Scientist: The starting design is a 90-residue minibinder against the CRISPR-associated endoribonuclease Cas2 from Caldiarchaeum subterraneum.

Target: MSTKPTHILVIYDVSDDGRRFELAAALKRLGLTRVQRSAFVGPCTVALISDVKNVSRRIIDFSTDNVQIYPLTPASYRLRVVVGREFRDEDGDVAGGYVV

Starting design: DEDEDEDELDEDEDEGDPDAFLRRRIRRAARFLRRNGYRRLARYVRRYGRRRLRRNPGRGYSAFDEDELENLYNTVDSPRLARRLRRILQ

Here is the predicted structure of the unmutated complex.
């Protein structure tokens, strides 16, 4: 079983509605899939991580906002657990988790 | 920031324009967003809607991209407000 990360989780806290809209739109254009209102998932590649860093630096206000990028192993991605109402994105699937 | 008297121009809805229904929904959505503190989103909705109507006359409800609608609904912090906005734009 591979222990190399295969996905990234991008989460953010952006206070302004305009910047928040713009960042989410940029992440979707980069091919990431929304998994929560302020969380996206995509493949773990050097190029995508660089692109997410660049778009985030261009959009966010460094004094009030932040963006975090977490590499996920296949197990971490596949075995996620959902508690409560499942988040749905019209363009994406519920990835790898178990819904009880 | 442009906060025009666009609401006063919405009387076009009685002119038999095939897009009048969509213009009303765009206006209501923008006003709703502004009243609830989403001024930048309100401006986006007005400008984007006008651009789409010019480019796609007669398209009605489908003038907005589905991806952009979902981004709009997910940018609103309150689930209650997002549901209201969705009803306005449906």
């Amino acid at each position: 079983m591979s222990t190399k990360p295969t996905h990234i989780l991008v989460i953010y806290d952006v206070s302004d509605d305009g910047r928040r809209f713009e960042l989410a739109a940029a992440l979707k254009r980069l091919g990431l899939t929304r998994v929560q209102r302020s969380a996206f998932v995509g493949p773990c590649t050097v190029a995508l991580i660089s692109d997410v860093k660049n778009v985030s630096r261009r959009i966010i206000d460094f004094s009030t906002d932040n963006v975090q990028i977490y590499p996920l192993t296949p197990a971490s991605y596949r075995l996620r657990v959902v508690v409560g109402r499942e988040f749905r994105d019209e363009d994406g699937d519920v990835a790898g988790g178990y819904v009880v | 920031d442009e906060d025009e008297d666009e609401d006063e121009l919405d009387e076009d809805e009685d002119e038999g324009d095939p897009d009048a229904f969509l213009r009303r929904r765009i206006r209501r959505a923008a006003r709703f967003l502004r009243r609830n503190g989403y001024r930048r989103l309100a401006r986006y909705v007005r400008r984007y809607g006008r651009r789409r109507l010019r480019r796609n006359p007669g398209r009605g409800y489908s003038a907005f991209d589905e991806d952009e609608l979902e981004n709009l609904y997910n940018t609103v912090d309150s689930p209650r407000l997002a549901r209201r906005l969705r009803r306005i734009l449906q």

How does it sit?

Colleague: Mainly on its third and fourth helices. Binder Leu41, Tyr44, Asn71 and Thr75 gather around target Phe21, while binder Arg40, Asp67 and Asp77 form salt bridges with target Asp16, Lys28 and Arg20, respectively. All structures and binding outcomes here are computed predictions, with nothing measured. Each mutant is compared with the template, the best design so far.

Scientist: What does arginine in place of Tyr48 do in binder helix 3?

Colleague: Predicted binding is improved, and this mutant becomes the template. Neither side chain touches the target steadily, so contacts don't explain the gain.

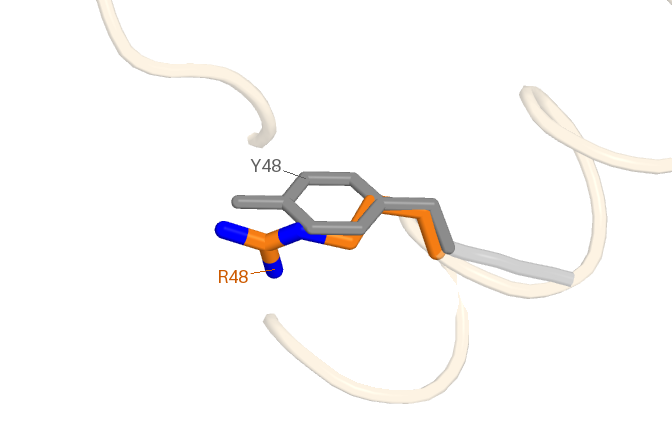
Arginine (orange) in place of binder Tyr48 (gray), with no target residue (blue in other close-ups) near enough to draw. These views use one predicted model apiece and draw its polar contacts as dashes; only those that persist from model to model count as bonds in the text.

Scientist: And aspartate in place of Glu8, phenylalanine in place of Leu41 and phenylalanine in place of Glu68?

Colleague: That ranks higher, and all three carry forward. Binder position 8, in helix 1, has no steady contact either way. In helix 3, Phe41 loses leucine's backbone hydrogen bond to target Asp17, but still lies against Asp17 and Phe21 and adds Gly18. In helix 4, Phe68 rests on target Phe21, which the glutamate only grazes.

The pose also shifts. Binder Tyr44 gains contact with target Gly18 and a hydrogen bond to Glu22, and binder Arg48 reaches target Phe21, while binder Arg40, Leu72 and Asn74 lose some packing. Surrounding an exposed aromatic ring with other rings plausibly helps, though no single replacement can take the credit.

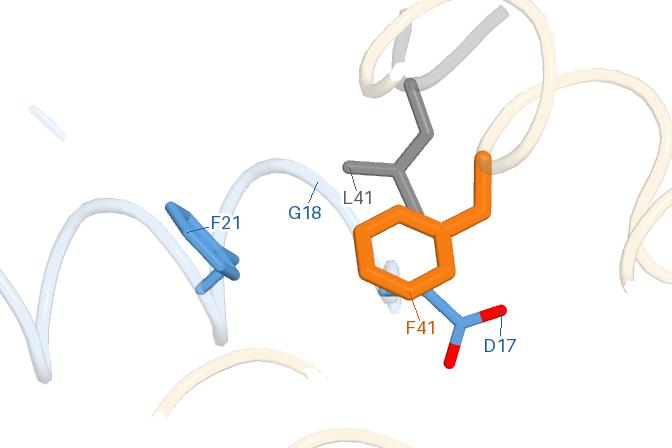
Phenylalanine in place of binder Leu41, with target Asp17, Gly18 and Phe21.

Scientist: How about isoleucine in place of Tyr44 with glutamine in place of Asn71?

Colleague: Predicted binding is greatly reduced, and no reliable pose emerges. In the template, Tyr44 covers target Gly18, Phe21 and Glu22, while Asn71, in binder helix 4, hydrogen-bonds to target Arg34 and the Phe21 backbone. Losing the ring or lengthening the amide could each be responsible.

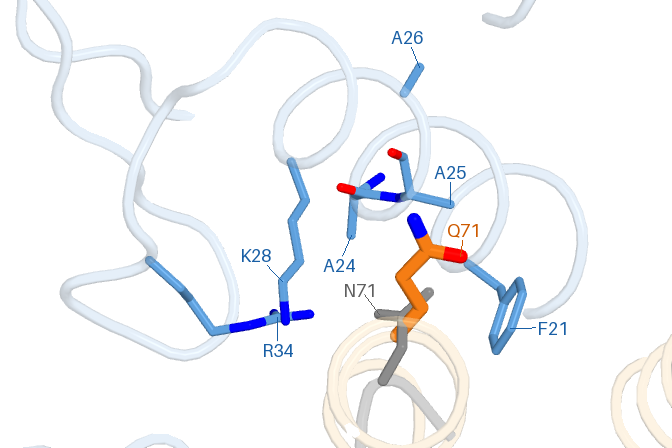
Glutamine in place of binder Asn71, overlaid on the template pose, with target residues including Phe21 and Arg34.

Scientist: What about arginine in place of Tyr44, alone?

Colleague: It ranks far lower and cannot be placed with confidence. Arginine could in principle pair with target Glu22, but charge apparently cannot substitute for tyrosine's ring packing and hydrogen bond.

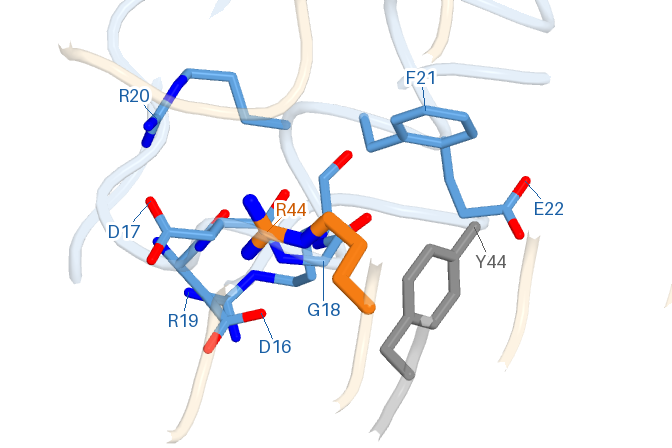
Arginine in place of binder Tyr44, overlaid on the template pose, with target Asp16 through Glu22.

Scientist: Methionine in place of Asn71, together with tyrosine in place of Asn74?

Colleague: The pair ranks far lower, with its position uncertain. Methionine cannot reproduce the amide hydrogen bonds of binder Asn71, and tyrosine adds bulk where binder Asn74 meets target Arg34. Either might spoil the fit of helix 4.

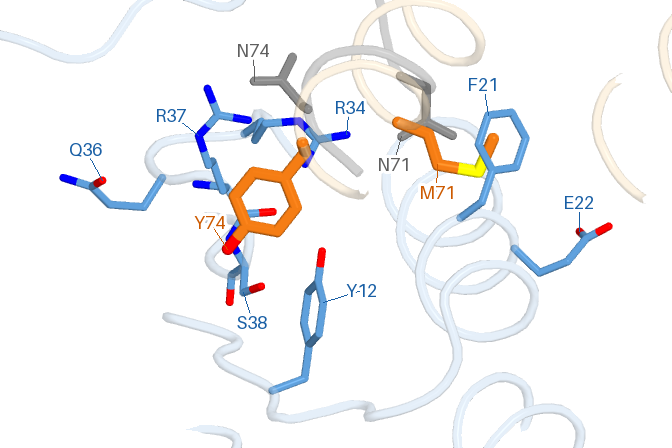
Methionine and tyrosine in place of binder Asn71 and Asn74, overlaid on the template pose, with target residues including Phe21, Arg34 and Arg37.

Scientist: What happens with methionine in place of Leu72, in helix 4?

Colleague: Predicted binding is sharply reduced, leaving no dependable pose. The leucine only brushes target Phe21, so its contacts don't account for so large a loss.

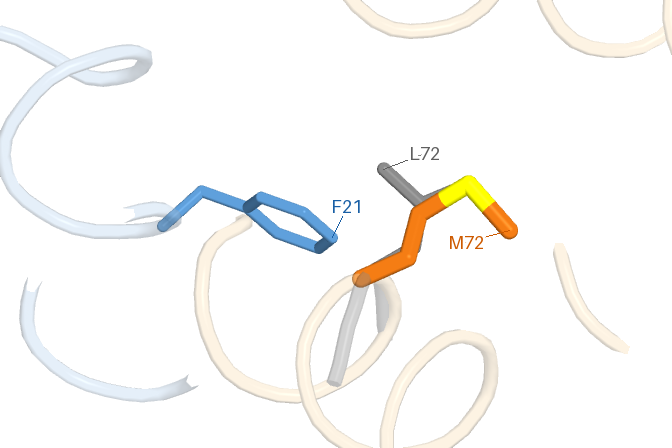
Methionine in place of binder Leu72, with target Phe21.

Scientist: And phenylalanine in place of Tyr38, in a binder loop?

Colleague: This mutant ranks lower. Both rings just skim target Asp17. Elsewhere, binder Glu70 loses a hydrogen bond to the backbone of target Glu90, and binder Arg83 no longer sits near the like charge of target Arg85. Neither change clearly explains why the hydroxyl matters.

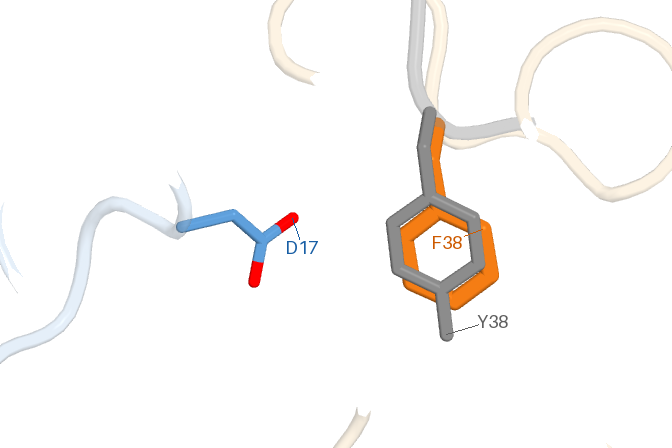
Phenylalanine in place of binder Tyr38, with target Asp17.

Scientist: Suppose we have threonine in place of Tyr44, leucine in place of Phe68 and threonine in place of Tyr73?

Colleague: It ranks far below the template, without a trustworthy pose. The rings at binder positions 44 and 68 both meet target Phe21, so smaller side chains may leave it uncovered. Tyr73, in binder helix 4, makes a backbone hydrogen bond with target Arg37. The three effects can't be separated.

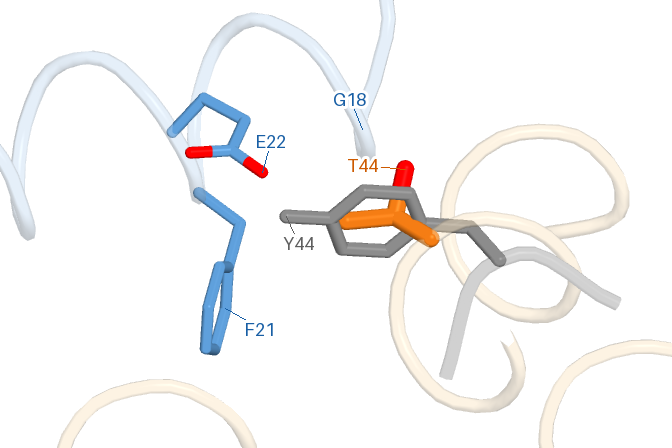
Threonine in place of binder Tyr44, overlaid on the template pose, with target Gly18, Phe21 and Glu22.

Scientist: What does alanine in place of Ser62 do?

Colleague: Predicted binding is greatly reduced. Neither residue at this loop position contacts the target steadily. Binder Glu70 loses its packing against target Asp89 and its hydrogen bond to the Glu90 backbone, ending up near Glu90's negative charge. The serine may shape the loop before helix 4, but that is an inference.

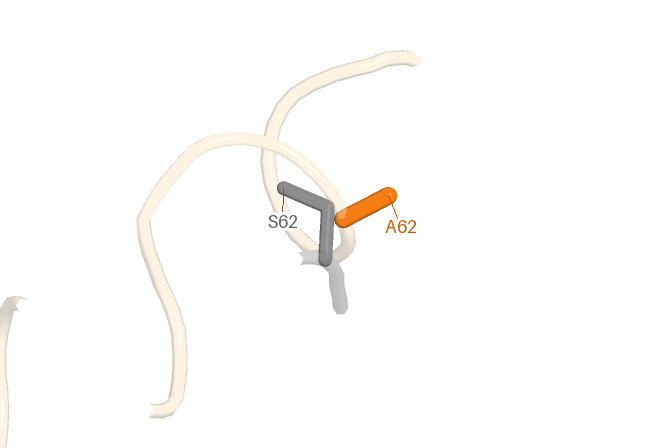
Alanine in place of binder Ser62, with the template overlaid on the new pose and no target residue near enough to draw.

Scientist: How about asparagine in place of Tyr38, glutamine in place of Asn74 and glutamate in place of Thr75?

Colleague: Together they rank far lower, and the placement is unreliable. In the template, Tyr38 grazes target Asp17, Asn74 meets target Arg34, and Thr75 nestles against target Asp17 and Phe21, with a backbone hydrogen bond to Arg20. Glutamate might be repelled by Asp17, although the other replacements could contribute.

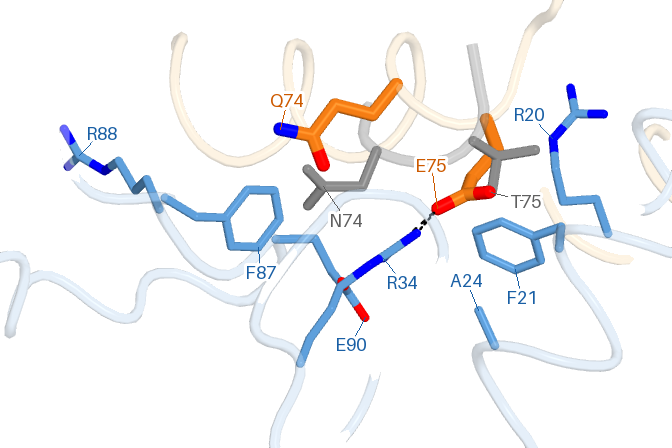
Glutamate and glutamine in place of binder Thr75 and Asn74, with target residues including Arg20, Phe21 and Arg34.

Scientist: And glycine in place of Arg48?

Colleague: Predicted binding is much reduced, with no credible pose. In this template, Arg48 lies against target Phe21 and forms a salt bridge with Glu22, despite the nearby positive charge of target Arg29. Glycine gives up those contacts and may also loosen helix 3.

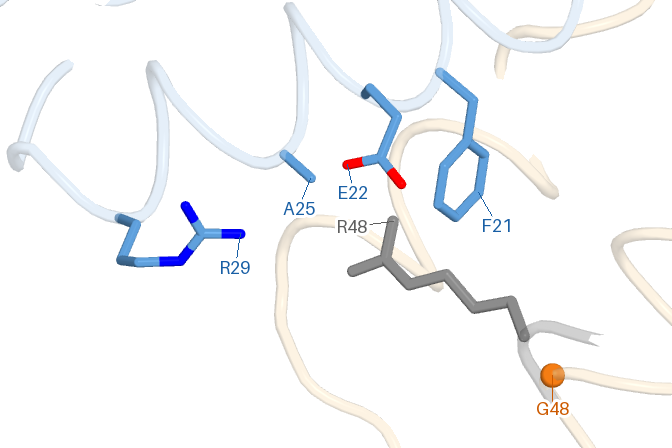
Glycine in place of binder Arg48, overlaid on the template pose, with target Phe21, Glu22, Ala25 and Arg29.

Scientist: What about tryptophan in place of Phe68?

Colleague: That ranks far lower and has no well-defined placement. The phenylalanine fits against target Phe21, and the larger double ring may not fit the same space.

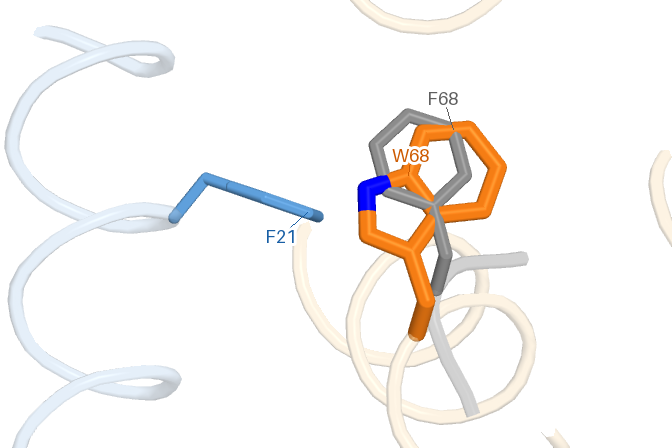
Tryptophan in place of binder Phe68, with target Phe21.

Scientist: Leucine in place of Phe41, aspartate in place of Asn71 and arginine in place of Asn74?

Colleague: Predicted binding is heavily reduced, and the pose is uncertain. Leucine removes the ring lying over target Asp17, Gly18 and Phe21. Aspartate's side chain cannot donate a hydrogen bond to the target backbone, and arginine brings positive charge near target Arg34. Any of these could hurt.

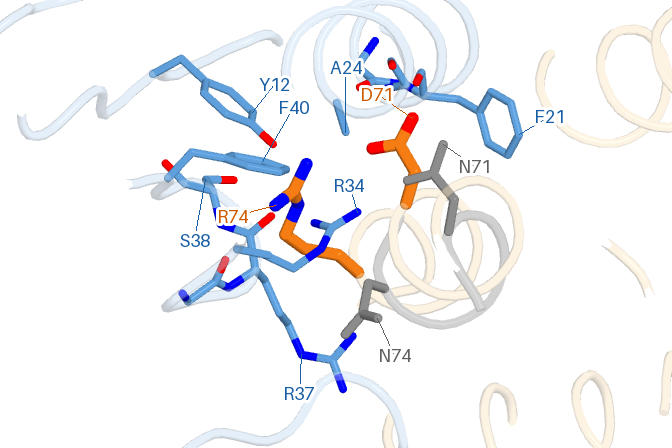
Aspartate and arginine in place of binder Asn71 and Asn74, overlaid on the template pose, with target residues including Phe21, Arg34 and Arg37.

Scientist: How does arginine in place of Asn71 fare with phenylalanine in place of Asp77?

Colleague: It ranks far lower, with no convincing pose. Binder Asp77, in a loop, has only glancing contact with target Arg20. Trading the hydrogen bonds of binder Asn71 for a long, positive side chain beside target Arg34 seems the likelier cause, but it isn't isolated.

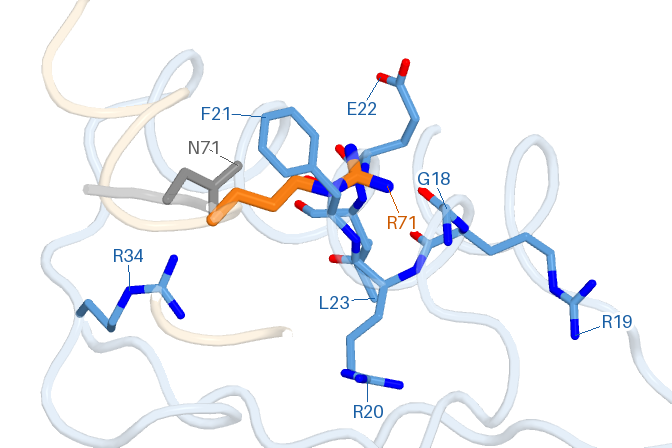
Arginine in place of binder Asn71, overlaid on the template pose, with target residues including Phe21, Glu22 and Arg34.

Scientist: And isoleucine in place of Ala29 with leucine in place of Val45?

Colleague: Predicted binding is improved, and both enter the template. In helix 3, Leu45 reaches target Phe21, whereas valine makes no steady contact. Binder position 29, in helix 2, has none before or after, though isoleucine might fill out the binder's core. Either replacement could supply the gain. It comes despite losing the salt bridge from binder Asp67 to target Lys28 and the hydrogen bond from binder Glu70 to target Glu90, so neither appears essential. The like-charge pairing of binder Arg83 and target Arg85 also goes.

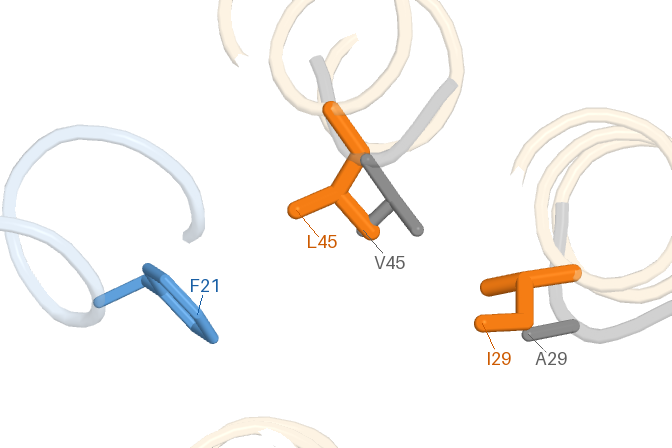
Leucine and isoleucine in place of binder Val45 and Ala29, with target Phe21.

Scientist: What does methionine in place of Leu72 do on this template?

Colleague: It ranks lower. Both side chains only brush target Phe21, so contacts offer no explanation. Since methionine loses on both templates, leucine may better support the binder's own packing.

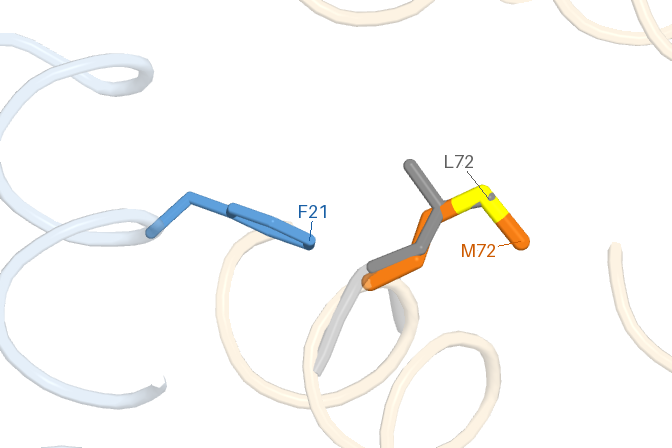
Methionine in place of binder Leu72 on the updated template, with target Phe21.

Scientist: Which design is best overall?

Colleague: The one carrying Asp8, Ile29, Phe41, Leu45, Arg48 and Phe68. It ranks far higher than the start, and its interface is confidently predicted.

Final design: DEDEDEDDLDEDEDEGDPDAFLRRRIRRIARFLRRNGYRRFARYLRRRGRRRLRRNPGRGYSAFDEDFLENLYNTVDSPRLARRLRRILQ

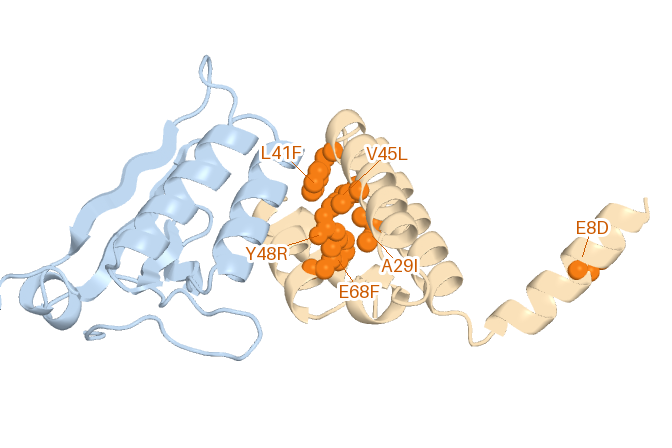
The final complex, with the target pale blue, the binder pale orange and side chains that differ from the start as orange spheres.

Scientist: So what does this target want from a binder?

Colleague: The predictions favor a snug, largely hydrophobic enclosure for target Phe21: aromatic rings at binder positions 41, 44 and 68, leucine at 45, arginine's long side chain at 48 and threonine at 75. Around it they favor matched polar groups, with binder Asn71 hydrogen-bonding to target Arg34 and the Phe21 backbone, binder Asn74 against target Arg34, and binder Arg40 and Asp77 pairing with target Asp16 and Arg37.

They disfavor arginine at binder position 44, glycine at 48 and tryptophan at 68. Every mutant altering binder Asn71 or Asn74 also ranks far lower, though always alongside other replacements. Binder Tyr38, Ser62 and Leu72 are best kept too, since little target contact doesn't make a position free to change.